# Side-chain replacements in a minibinder against a bacterial nucleotidyltransferase domain-containing protein

The binder covered a mostly helical surface of its target, a bacterial nucleotidyltransferase domain-containing protein. A strand and a loop also contributed to the site, where nonpolar side chains lay among hydroxyl-bearing and charged ones. Every structure and outcome described here came from computational prediction, and none was measured.

Target sequence: MNRAEVVETLRQRLDGVLAVYLFGSVARGTAGPDSDVDLAVLVAGKAEPLALWDVAAGLAQQLGREVDLVDLRAASTVMQYQIITTGERLWALDAQAALYESFILSEKTALDTDRAGLLADIARTGRVYGEAARPPAAQPPHDHPDDHDDEHAPR

Starting binder, 68 residues: SVEEKYEQYQALSRMVSILSEAAGEIIKAGLTDETIKVVKNIFKNMKALTKIRGELIDEMIEELEAMQ

Each round made one or more replacements in the current lead, the best binder up to that point, and was judged against it. Replacements were carried forward only when the variant became the lead.

## The binder's two helices

Round 1 combined Q8->Y in the first helix with I42->T in the second, and the modelled interface improved. The starting design had no reliable placement on the target. In the variant, Y8 rested against target L119, I122 and A123, while T42 formed a hydrogen bond to target S102, something an isoleucine side chain cannot do. Either replacement could have helped, and both entered the current lead.

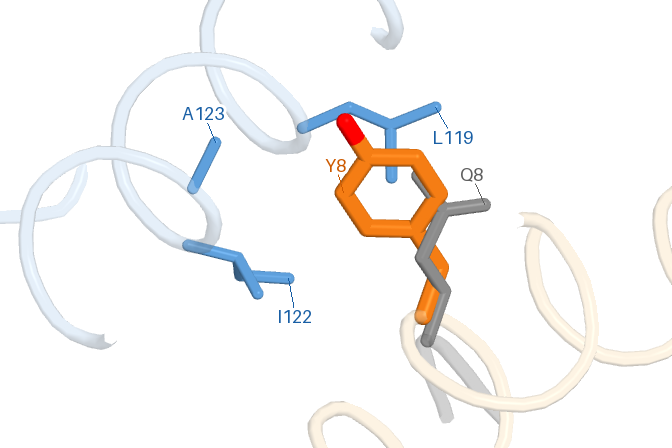
Q8->Y beside target L119, I122 and A123, with the old side chain gray, the new one orange and target residues blue. These views use one predicted model apiece and draw its polar contacts as dashes; some don't hold up in repeat predictions, and the text doesn't count them.

With R14->T, E25->Y and T42->S in round 2, the modelled interface deteriorated. In the lead, R14 had grazed target T85, E25 had paired with target R89 and lain against A98, and T42 had bonded to target S102. The variant could not be placed with confidence. Losing the salt bridge to R89 was a plausible cause, although the replacements were not separated.

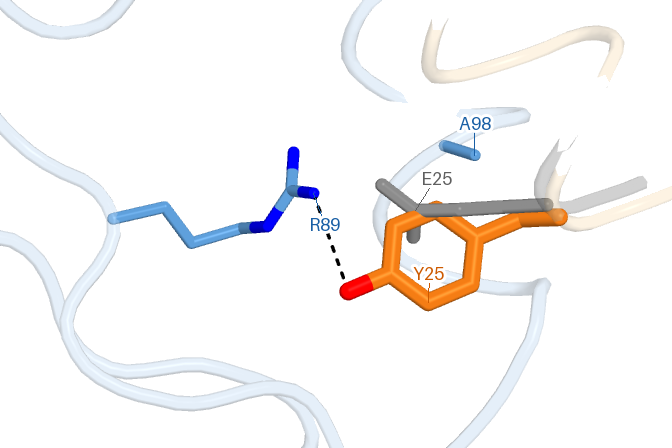
E25->Y with target R89 and A98.

Round 3 introduced R14->Q and I26->Y, both in the first helix, and the modelled interface deteriorated sharply. R14 had only brushed target T85, whereas I26 had fitted against target A98 and L99. No dependable arrangement emerged for the variant. Tyrosine may have been too bulky for that small nonpolar patch, though a cost at position 14 remained possible.

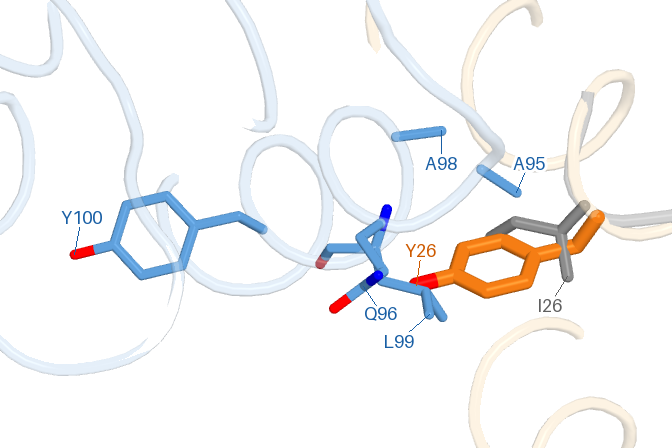
I26->Y laid onto the lead's pose, near target A95, Q96, A98, L99 and Y100.

## Nonpolar patches around target L99 and L118

Y8->Q and I52->F left the modelled interface essentially unchanged in round 4, so the lead was retained. Glutamine kept the contact with target L119 but gave up I122 and A123. In the second helix, F52 lay against target R115, as isoleucine had, and also reached L118. Elsewhere, binder L12 lost target I122 and binder T35 lost target L99. Gains and losses may have cancelled, or neither replacement mattered much.

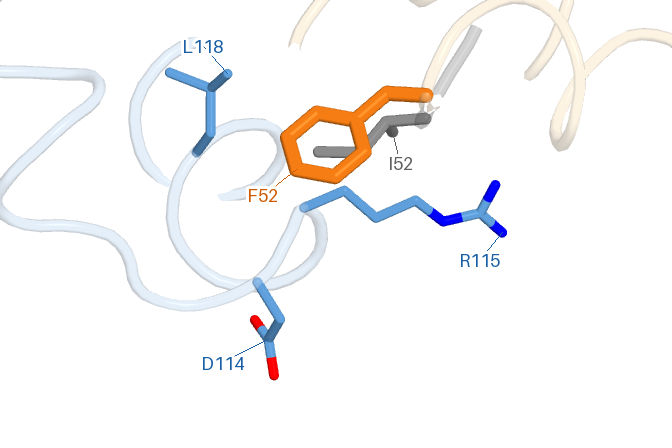
I52->F with target D114, R115 and L118.

Round 5 tested I26->V alone, and the modelled interface deteriorated. Valine preserves the branching of isoleucine but is one carbon shorter, and this was enough to leave the binder's position uncertain. The longer side chain was probably needed to sit closely against target A98 and L99.

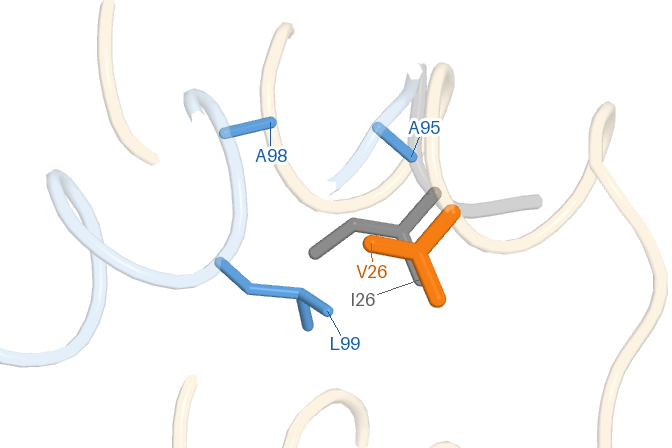
I26->V with target A95, A98 and L99.

In round 6, A29->L and I52->E caused a large deterioration of the modelled interface. A29, in the first helix, had lightly touched target A95, and I52 had leaned on target R115. Although glutamate could in principle pair with arginine, the variant found no convincing placement. Position 52 may have depended on nonpolar contact with the arginine's carbon chain, or leucine may have crowded target A95.

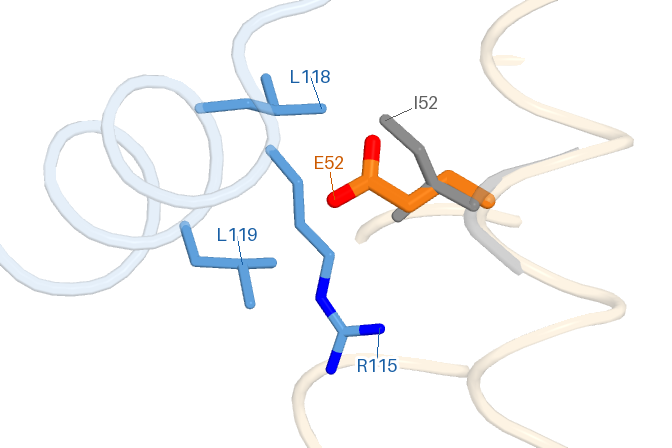
I52->E laid onto the lead's pose, near target R115, L118 and L119.

The sole replacement in round 7 was L12->S, under which the modelled interface deteriorated. From the first helix, leucine had nestled against target L118 and I122. With serine, the complex was no longer well defined, presumably because a small polar side chain could not cover those hydrophobic residues.

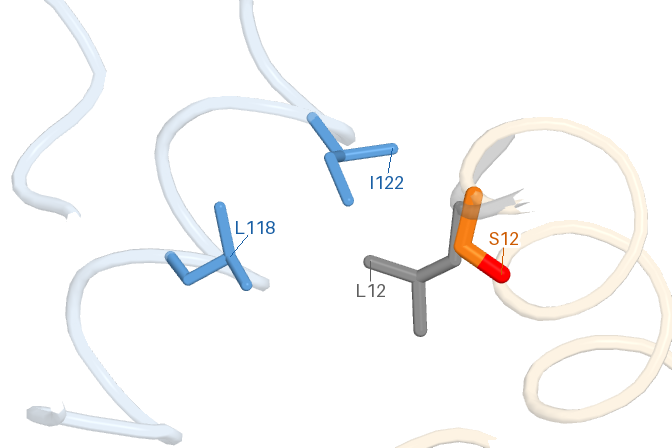
L12->S laid onto the lead's pose, near target L118 and I122.

## The region around target R89, E101 and S102

Round 8 paired V38->I with T42->I in the second helix, and the modelled interface deteriorated. V38 had contacted target L99, and T42 had supplied the hydrogen bond to target S102. Like the starting design, which also carried I42, this variant lacked a reliable placement. That suggested a role for the threonine hydroxyl, although extra bulk at position 38 could also have contributed.

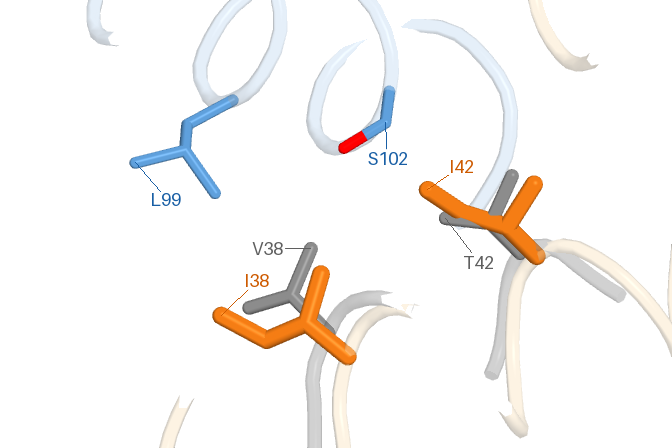
V38->I and T42->I with target L99 and S102.

After E21->R in round 9, the modelled interface improved greatly. The glutamate, in the first helix, had made no consistent contact. Arginine formed a salt bridge with target E101 and lay against target R89, despite their like charges. Binder R14 also settled onto target T85, while binder T35 lost target L99. The new ion pair, perhaps with relief of repulsion between glutamates, apparently outweighed the nearby positive charge. This variant became the current lead.

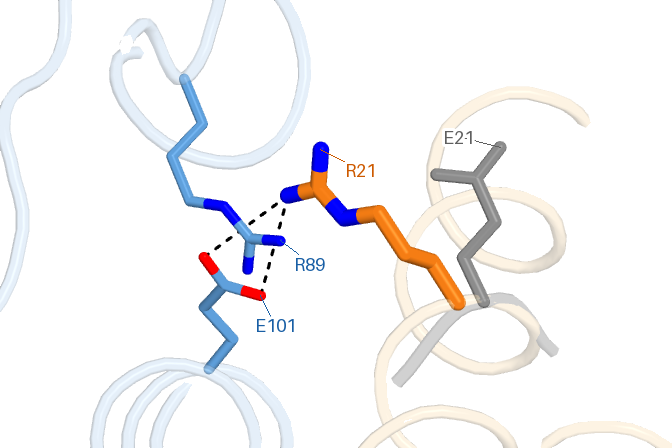
E21->R with target R89 and E101.

Round 10 brought A22->M together with L56->D, and the modelled interface deteriorated severely. A22, in the first helix, had sat against target A98, and L56, in the second, against target R115. The variant's position was unresolved. Methionine may have overfilled a space suited to alanine, while aspartate removed a nonpolar contact and is generally unfavorable within helices.

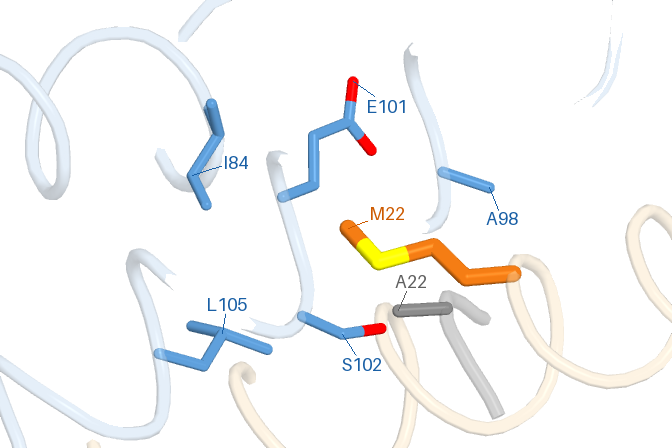
A22->M with target I84, A98, E101, S102 and L105.

## Target L105 and its neighbors

Y8->Q, I18->V and A48->K improved the modelled interface in round 11, and all three passed into the current lead. Of the tyrosine's partners, Q8 kept only target L119. In the first helix, V18 retained target L105 and exchanged I84 for T85. In the second, K48 just reached target loop residues D112 and T113, where alanine had made no steady contact.

Binder M15 gained contact with target L105, but packing was lost between binder A11, L12 and L56 and target I122, L118 and R115, respectively. A better fit around L105, or attraction between the lysine and target D112, might have explained the gain, but neither was isolated.

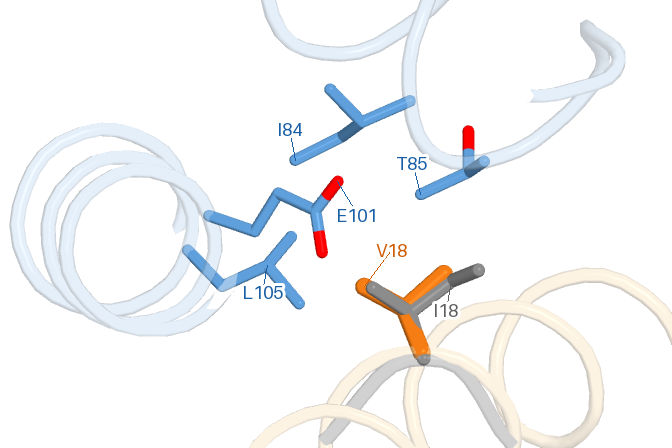
I18->V with target I84, T85, E101 and L105.

When round 12 introduced I26->M, N45->H and I52->M, the modelled interface deteriorated. M26 held target L99 but lost A98. In the second helix, H45 traded a hydrogen bond to target S106 for one to T109, and lay against S106, T109 and A110. M52 kept target R115 and shifted from L119 to L118. Binder L12, V18 and L56 gained contacts with target L119, E101 and R115, respectively. These additions did not explain the decline, which may have reflected a poorer fit at position 26.

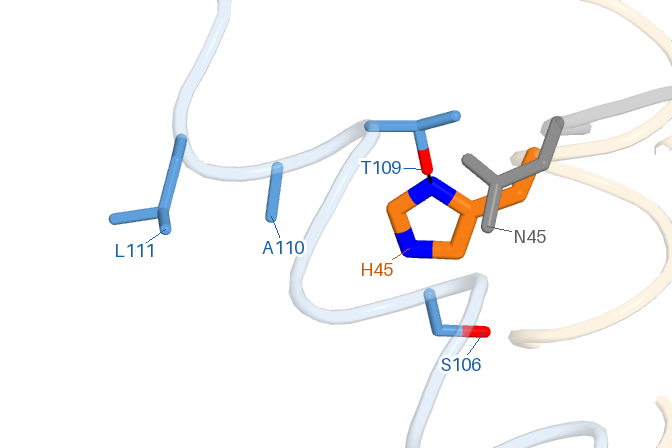
N45->H with target S106, T109, A110 and L111.

Round 13 combined A22->M with L56->A, and the deterioration of the modelled interface was large. A22 had still rested on target A98, whereas L56 now only skimmed target R115 and L119. No trustworthy placement resulted. Because both variants carrying M22 fared so poorly, crowding at position 22 was the simplest inference, though each had also lost L56.

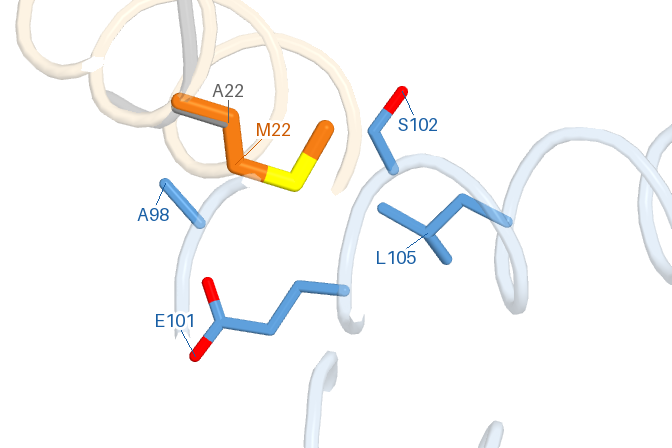
A22->M with target A98, E101, S102 and L105.

With V18->M and I26->Y in round 14, the modelled interface deteriorated steeply. V18 had fitted against target T85 and L105, and I26 against target A98 and L99. Enlarging both left the binder without a settled position. The result echoed round 3, which shared Y26, so it revealed little about methionine at position 18.

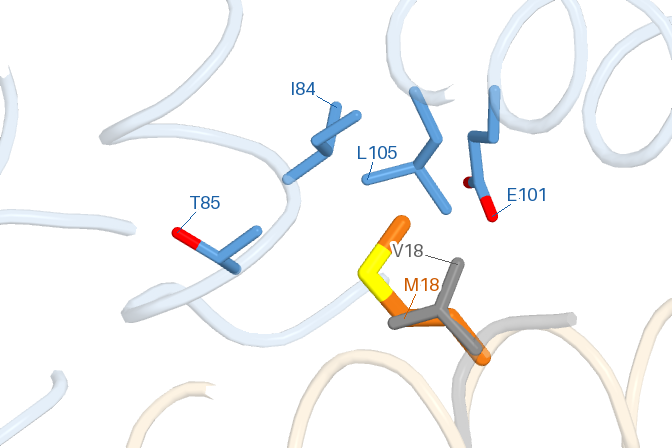
V18->M with target I84, T85, E101 and L105.

## The stretch from target S106 to R115

Round 15 made the replacements Q8->E and N45->R, and the modelled interface held about level. E8 touched target L119 as glutamine had, while R45 hydrogen-bonded to target T109 in place of S106. Binder A11 and V18 gained target I122 and E101, respectively, and binder M15 lost target L105. Both replaced positions appeared to tolerate a charge, but neither replacement was kept.

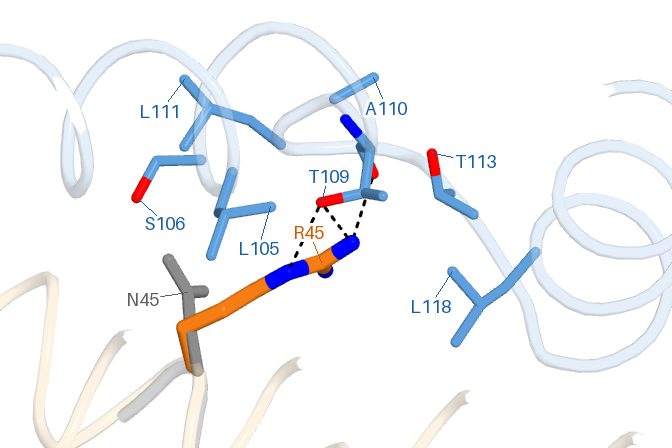
N45->R with target L105, S106, T109, A110, L111, T113 and L118.

N41->H and E59->Q, both in the second helix, made the modelled interface deteriorate in round 16. H41 kept a glancing contact with target S106 and added one with D112. E59 had formed a salt bridge with target R115, which neutral Q59 scarcely reached. Binder L49 gained target L111, and binder M15 lost target L105. The missing ion pair was the likeliest cause, although the histidine could not be excluded.

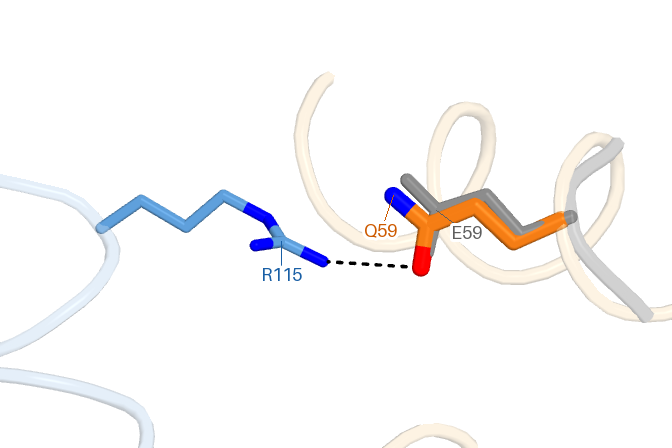
E59->Q with target R115.

In round 17, N45->V produced no appreciable change in the modelled interface, and the lead stayed in place. Valine gave up the hydrogen bond to target S106 and instead lay against S106, T109 and L111. Binder N41 formed its own hydrogen bond to target S106, which, with the added packing, may have compensated.

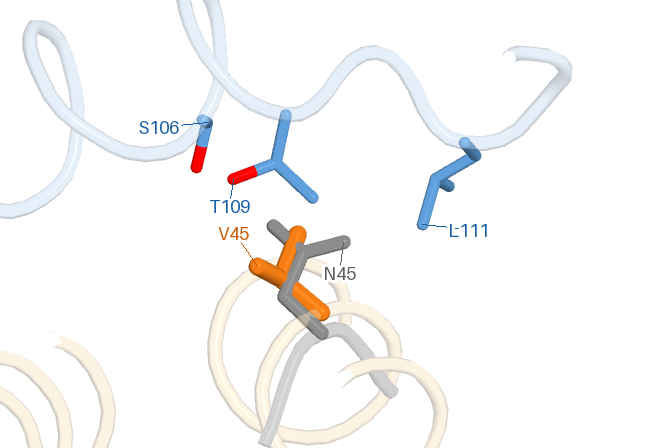
N45->V with target S106, T109 and L111.

## The interface as a whole

The best design overall was the lead from round 11. It differed from the start by I18->V, E21->R, I42->T and A48->K, and its modelled interface was greatly improved and confidently predicted.

Final binder sequence: SVEEKYEQYQALSRMVSVLSRAAGEIIKAGLTDETIKVVKNTFKNMKKLTKIRGELIDEMIEELEAMQ

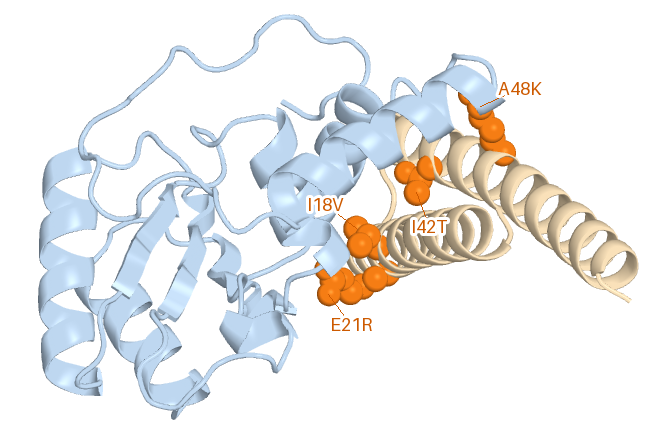
The whole final complex, with the target pale blue, the binder pale orange and side chains that differ from the start as orange spheres.

The predictions favored a first helix with closely fitted nonpolar side chains: L12 against target I122, M15, V18 and L19 around target L105, a small A22 against target A98, and I26 against target A98 and L99. On the second helix, V38 covered target L99, and I52 met target R115 and L119. Single replacements supported leucine at 12 and isoleucine at 26 most directly.

Among polar contacts, the clearest predicted benefit came from R21, opposite target E101. The favored design also placed E25 against target R89, E55 and E59 against target R115, and the T42 hydroxyl at target S102, although none of these was tested alone. Binder positions 8 and 45 accepted varied side chains. The predictions disfavored shortening L12 or I26 and, on the weaker evidence of combined replacements, adding bulk at 22 or 26, replacing T42, putting an acid at 52, or removing the negative charge at 25 or 59.